Designing a minibinder against a Chloroflexota DUF7689 domain-containing protein

A tryptophan in one of the target's loops marks this site, among tyrosines, glutamines and charged side chains. The target is a DUF7689 domain-containing protein from Chloroflexota, and the binder is a helical protein of 71 residues. All structures and outcomes here are computed, with nothing measured in a lab.

Target: MDSQRERYFPNLIRGQYQDTSSEDPFYNCIAWSVGDESRWWQPSGRAEHYWPPGFPIDDYSVNTLVAVFQQFGFELCETADLDQGYEKIAVYASPDRDYAHTARQLVDGRWASKMGEWEDIEHDTVDVLEGQTYGTAQTFLHRPTDGE

Starting binder, the first running best: RRREEVAYEIAYELWKAYMRERGLDVRDFLIFTDAQLAEFAAWLKAQLRRRGFDMSDAEIRRLHKYIRNQL

Here is the predicted structure of the unmutated complex.
Amino acid sequence: MDSQRERYFPNLIRGQYQDTSSEDPFYNCIAWSVGDESRWWQPSGRAEHYWPPGFPIDDYSVNTLVAVFQQFGFELCETADLDQGYEKIAVYASPDRDYAHTARQLVDGRWASKMGEWEDIEHDTVDVLEGQTYGTAQTFLHRPTDGE
Amino acid sequence: RRREEVAYEIAYELWKAYMRERGLDVRDFLIFTDAQLAEFAAWLKAQLRRRGFDMSDAEIRRLHKYIRNQL
């Protein structure tokens, strides 16, 4: 475990979590939340980043991110609770409503996060990654799982 | 291409240099205090002016958001 990471995520000391895989620079937490493992999603306007057409560049607001996820079939929901038949994501944001991270809920109700250049982790609750770095997890979205 | 885009690219490289010169991990930027952010912003503006560029406070806040989402 990288103890340096605890400086940036104070609840890791108290929280239960497990490192799962090494970082992958080809896609980020937002891309992964919609099932895209091939592109880095960020509204930067840079050629190496993807952002869906019709959504503004340089707009990091939670409201815009929610609208992006809604285009991919997600709808707002009220809690972190496990919902049968749905996949769920949590959006972390600063008090000024800029997002910084998204996490995906696992089938057992725990969470998985792709943390930029840090190792990917699974964590028991959304609270584990709260703090100055990512803000707080106050926005949740879910969509029906594909039953294929 | 556009002057604003060139200034932004230079500012990003200056940010990396700022962190390196002070022996900081680039991720320490995520936990800068308001005073540390203000100190960086003032330093950045001075460096850009020496190179013939300006960057508004709004543009510097946009750089901060970009950096946070890269890290």

1. In the binder's second helix, Asp28 forms a salt bridge with target Arg7 and a hydrogen bond with target Tyr8, while Ile31 rests against target Tyr8 and Gln132. Does changing Asp28 to Tyr and Ile31 to Met weaken or strengthen predicted binding? It weakens it. No reliable pose emerges, so losing the charge pair is only a possible cause.

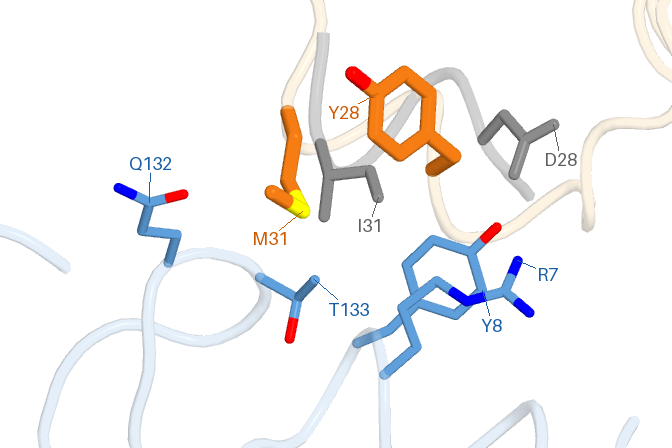
Asp28 to Tyr and Ile31 to Met near target Arg7, Tyr8 and Gln132, with old side chains gray, new ones orange and target residues blue. Dashes in these pictures mark polar contacts in a single prediction; some don't hold up in repeat predictions, and the text doesn't count them.

2. Binder Gln70, in the fourth helix, hydrogen-bonds to target His49, and Asp28 holds target Arg7 and Tyr8. Is Asp28 to Leu with Gln70 to Ala harmful or helpful to the modelled complex? Harmful. The binder's placement is again uncertain. Both changes remove polar groups, and either could be responsible.

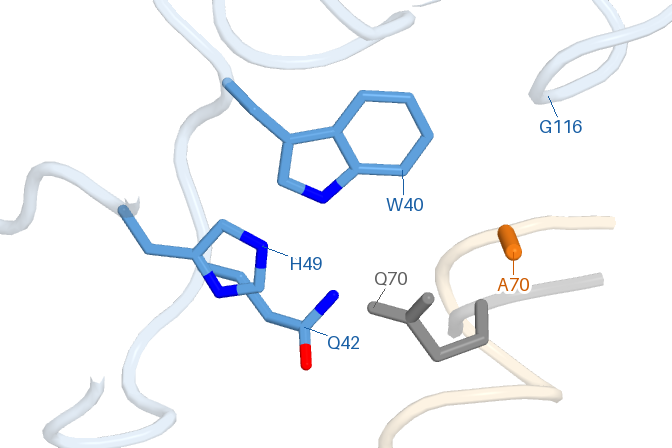
Gln70 to Ala, with target Trp40, Gln42 and His49.

3. Binder Arg62, in the fourth helix, lies against target Asp58 and forms a salt bridge with it. Is predicted binding gained or reduced with Arg62 to Ile? Gained, by a large margin, making this the running best. Ile62 still touches Asp58, and binder Gln70 adds a hydrogen bond to target Gln42. A compact, helix-compatible hydrophobic group may be worth more here than a flexible charge pair.

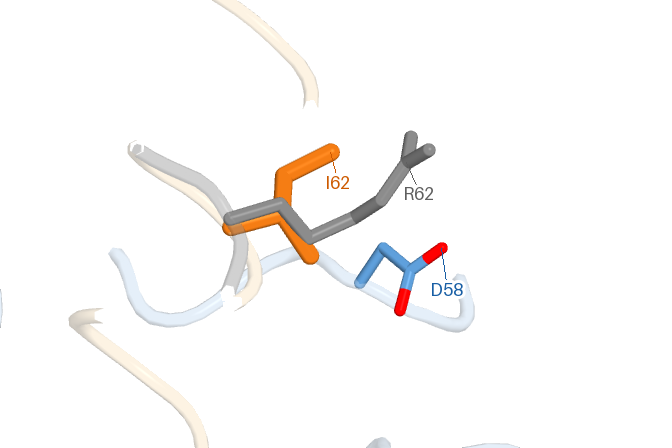
Arg62 to Ile, beside target Asp58.

4. Binder Ile62 touches target Asp58, and nearby Asn69 sits against target Gln42 and Tyr60. After Ile62 to Arg and Asn69 to His, how well is this binder predicted to bind? Far less well. The salt bridge returns and His69 hydrogen-bonds to the backbone of target Tyr99, but neighboring contacts fade. Undoing the previous change could explain the drop, leaving histidine's effect unclear.

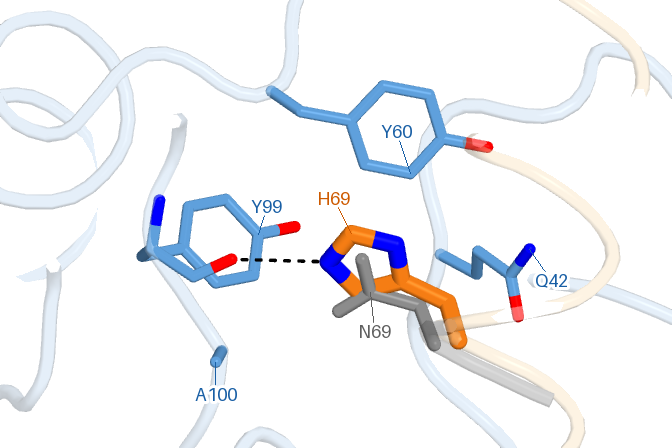
Asn69 to His, among target Gln42, Tyr60 and Tyr99.

5. Binder Leu30 contacts target Trp118 and Thr133; binder Tyr66 lies along target Gln42, Ser44, Arg46 and His49, hydrogen-bonding to Arg46. Does Leu30 to Met with Tyr66 to Met give better predicted affinity than the running best has? No, about equal, and neither change is kept. Met30 retains only Thr133, and Met66 only Ser44 and Arg46. New hydrogen bonds from binder Arg68 and Asn69 to the target backbone may compensate.

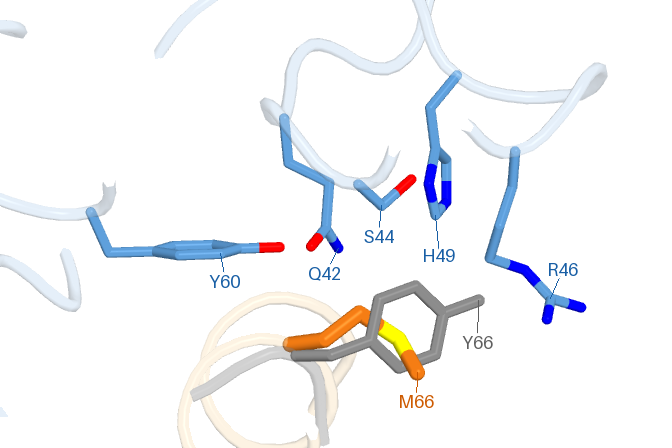
Tyr66 to Met, with target Gln42, Ser44, Arg46 and His49.

6. Binder Ile62 leans on target Asp58. Would Ile62 to Ala tend to improve or spoil predicted binding? It spoils it considerably. Alanine still reaches Asp58, but presumably covers too little surface. Removing arginine's charge is therefore unlikely to be the whole benefit of isoleucine.

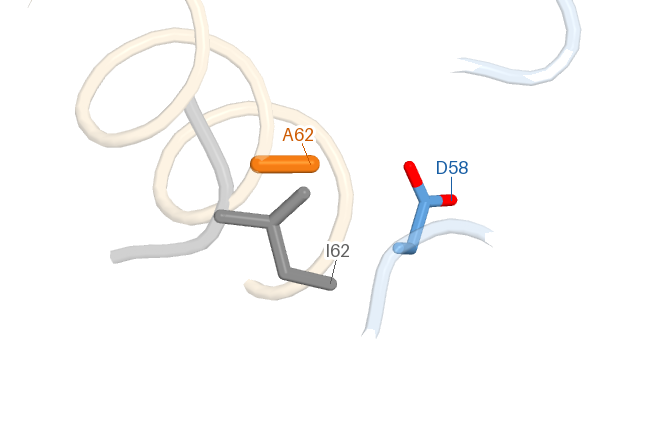
Ile62 to Ala, beside target Asp58.

7. Binder Ile31 touches target Tyr8, and binder Arg68 touches target Ala100. Does Ile31 to Ser with Arg68 to Gly weaken or strengthen modelled binding? It weakens it greatly, leaving no trustworthy pose. Serine gives up hydrophobic surface and glycine tends to loosen helices, so either could contribute.

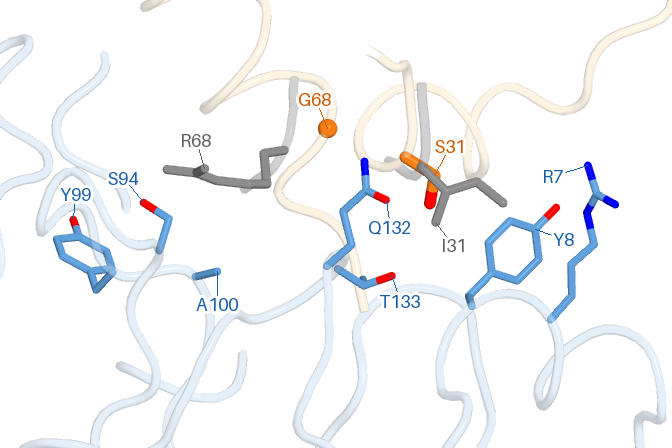
Ile31 to Ser and Arg68 to Gly, laid onto the earlier design's pose, with target Tyr8, Ala100 and Gln132.

8. Binder Asp28 bonds to target Arg7 and Tyr8, while Phe32, in the loop that follows, makes a backbone hydrogen bond with target Gln132. Is Asp28 to Trp with Phe32 to Leu harmful or helpful to the predicted complex? Very harmful. Leu32 keeps the backbone bond, whereas Trp28 loses the salt bridge and holds Tyr8 only through a backbone hydrogen bond. That points toward position 28, without isolating it.

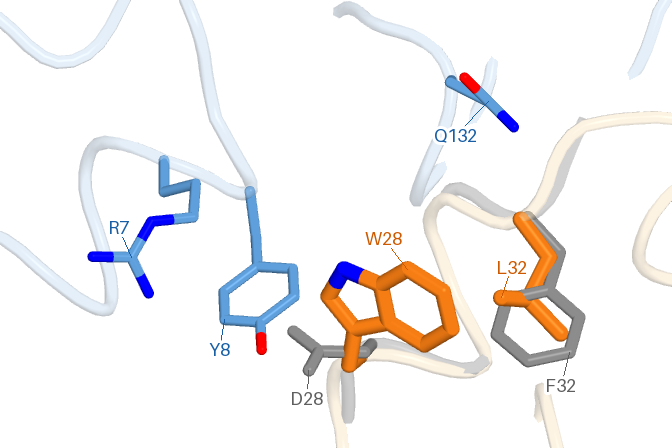
Asp28 to Trp and Phe32 to Leu, with target Arg7, Tyr8 and Gln132.

9. Binder Glu4, in the first helix, sits near the similarly negative target Asp58, and Gln70 hydrogen-bonds to target Gln42 and His49. Is computed binding gained or reduced with Glu4 to Arg and Gln70 to Leu? Gained, and both changes join the running best. Arg4 only grazes Asp58, while Leu70 trades its polar bonds for contact with target Trp40. Relief of repulsion, hydrophobic contact or both may account for the gain.

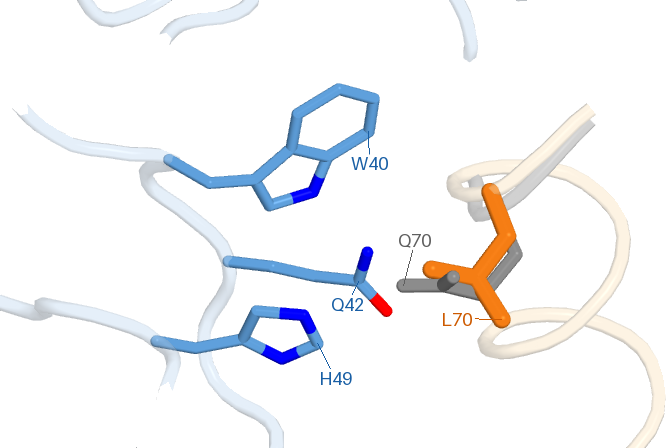
Gln70 to Leu, with target Trp40, Gln42 and His49.

10. Binder Asn69 nestles against target Gln42 and Tyr60. After Asn69 to Phe, how well is the binder expected to bind? Probably less well than before. The ring keeps those neighbors and also reaches target Cys29, Ile30, Tyr99 and Ala100. Wider contact brings no benefit, perhaps because the ring crowds a partly polar recess.

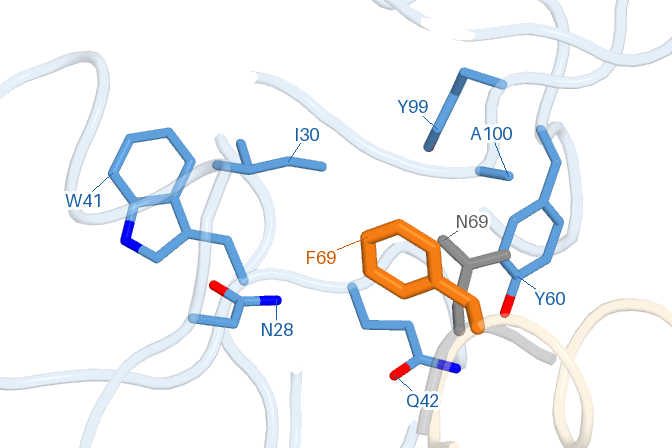
Asn69 to Phe, among target Ile30, Gln42, Tyr60, Tyr99 and Ala100.

11. Binder Asp28 engages target Arg7 and Tyr8, and Asn69 meets target Gln42 and Tyr60. Does Asp28 to Glu with Asn69 to Phe give better predicted affinity than the running best has? No, far poorer. Phe69 makes the same contacts as in trial 10, while Glu28 keeps the salt bridge but loses the Tyr8 hydrogen bond. The steeper drop suggests that aspartate's length matters as well as its charge.

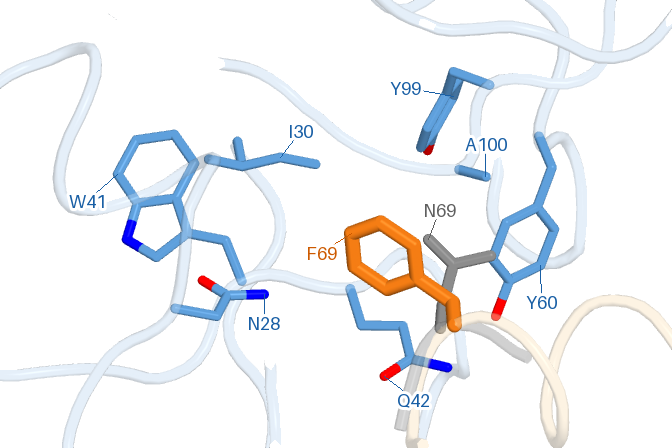
Asn69 to Phe, with target Gln42, Tyr60, Tyr99 and Ala100.

12. Binder Ile62 sits against target Asp58. Would Ile62 to Leu tend to improve or spoil modelled binding? It seems to do neither, so isoleucine stays. Leucine touches Asp58 and also target Tyr60. Given the results with arginine and alanine, this position appears to want a medium-sized hydrophobic group, with branching less important.

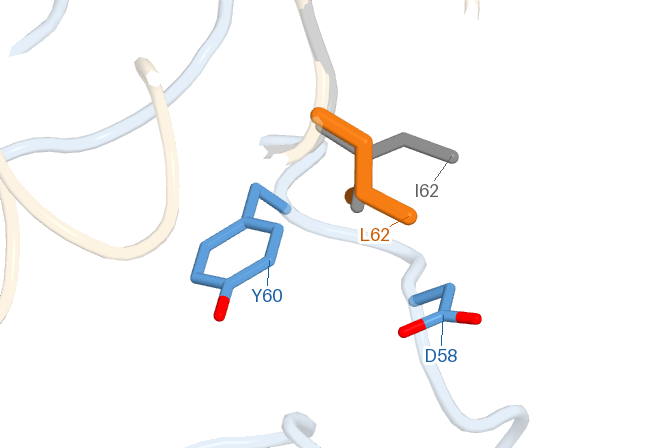
Ile62 to Leu, with target Asp58 and Tyr60.

13. Binder Arg2, at the start of the chain, and Arg51, in the third helix, have no lasting contact with the target. Does Arg2 to Asn with Arg51 to His weaken or strengthen predicted binding? It strengthens it, and both are carried forward. Neither new residue engages the target, but binder Arg4 now hydrogen-bonds to the backbone of target Ser44, and binder Tyr8 meets target Arg46 and hydrogen-bonds to Asp58. The effect looks indirect, possibly a better-seated first helix.

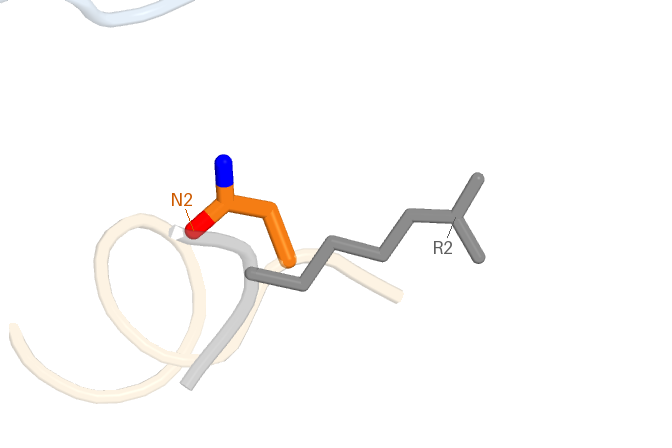
Arg2 to Asn, with the old binder laid onto the new pose and no target residue close enough to draw.

14. Binder Glu9 forms a salt bridge with target Arg46; binder Ile31 contacts target Arg7, Tyr8 and Gln132, with a backbone hydrogen bond to the last. Is Glu9 to Lys with Ile31 to Met harmful or helpful to the computed complex? Harmful. Lys9 puts a positive charge beside Arg46, Met31 loses touch with Arg7, and binder residues 31 and 32 both lose their backbone bonds to Gln132. Either disruption could explain the result.

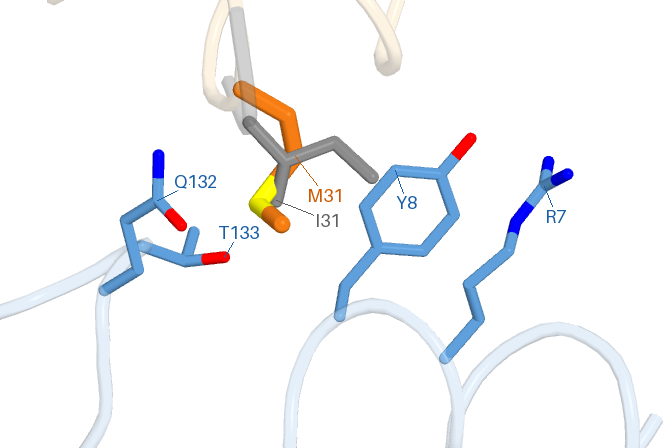
Ile31 to Met, with target Arg7, Tyr8 and Gln132.

15. Binder Ala7, in the first helix, and Leu37, in the third, make no consistent target contact. Is predicted binding gained or reduced with Ala7 to Leu and Leu37 to Glu? Gained, and the pair enters the running best. Both remain outside the interface, although binder Arg4 now also rests against target Gly45. The contacts do little to explain this gain.

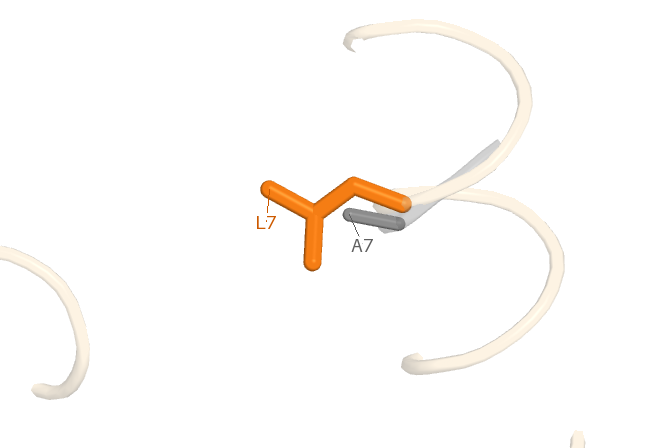
Ala7 to Leu, with no target residue close enough to draw.

16. Binder Asp28 bonds to target Arg7 and Tyr8, and Leu30 lies against target Trp118 and Thr133. After Asp28 to Pro and Leu30 to Phe, how well is the binder predicted to bind? Much less well. The pose shifts: Pro28 has no stable partner, Phe30 only brushes target Tyr8, and binder Phe29 moves against Trp118. Proline may distort the helix besides removing the charge, though the bulkier Phe30 could share the blame.

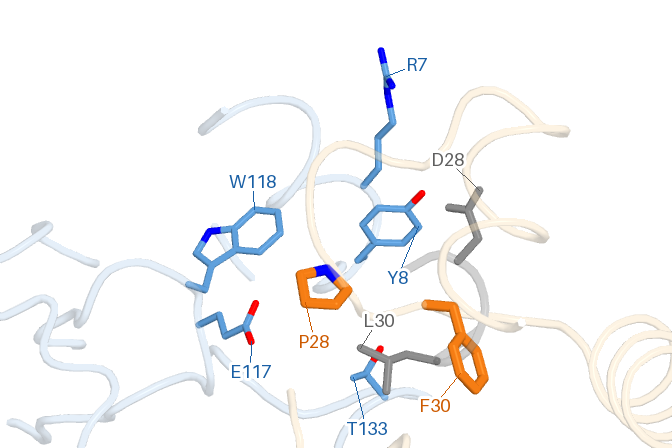
Asp28 to Pro and Leu30 to Phe, with target Arg7, Tyr8, Trp118 and Thr133.

The best design overall comes from trial 15 and is predicted to bind far better than the start, with a confidently modelled interface. It carries Arg2 to Asn, Glu4 to Arg, Ala7 to Leu, Leu37 to Glu, Arg51 to His, Arg62 to Ile and Gln70 to Leu.

Final binder: RNRREVLYEIAYELWKAYMRERGLDVRDFLIFTDAQEAEFAAWLKAQLRRHGFDMSDAEIRILHKYIRNLL

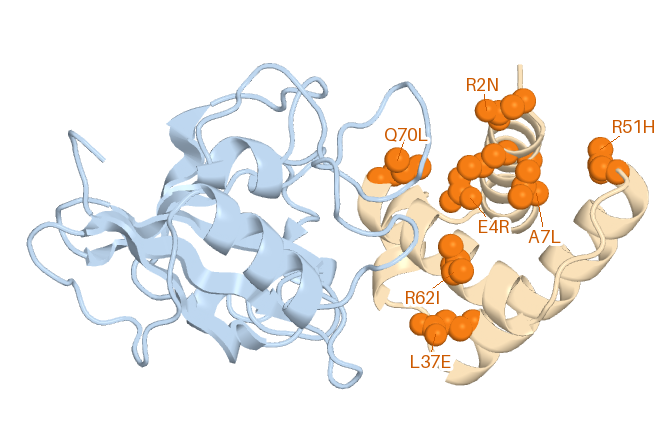
The whole final complex, with the target pale blue, the binder pale orange and side chains that differ from the start as orange spheres.

What does this target want from a binder? In the binder's first helix, the predictions favor complementary charges: Arg4 pairs with target Asp58 in the final model, and Glu5 and Glu9 with target Arg46, with binder Tyr8 touching both. In the second, they favor the short, acidic Asp28 facing target Arg7 and Tyr8; every replacement fares worse, though always alongside another change. Around it, binder Arg27, Leu30 and Ile31 cover target Tyr8, Trp118, Gln132 and Thr133.

In the fourth helix, the clearest preferences are isoleucine or leucine at 62 and the small, polar asparagine over phenylalanine at 69. Binder Lys65 pairs with target Asp98, and Tyr66 lines the loop around target Arg46, although a variant with methionine there holds level. The predictions argue against arginine or alanine at 62 and, less directly, against like charges facing target Asp58 or Arg46, or proline and glycine within the contacting helices.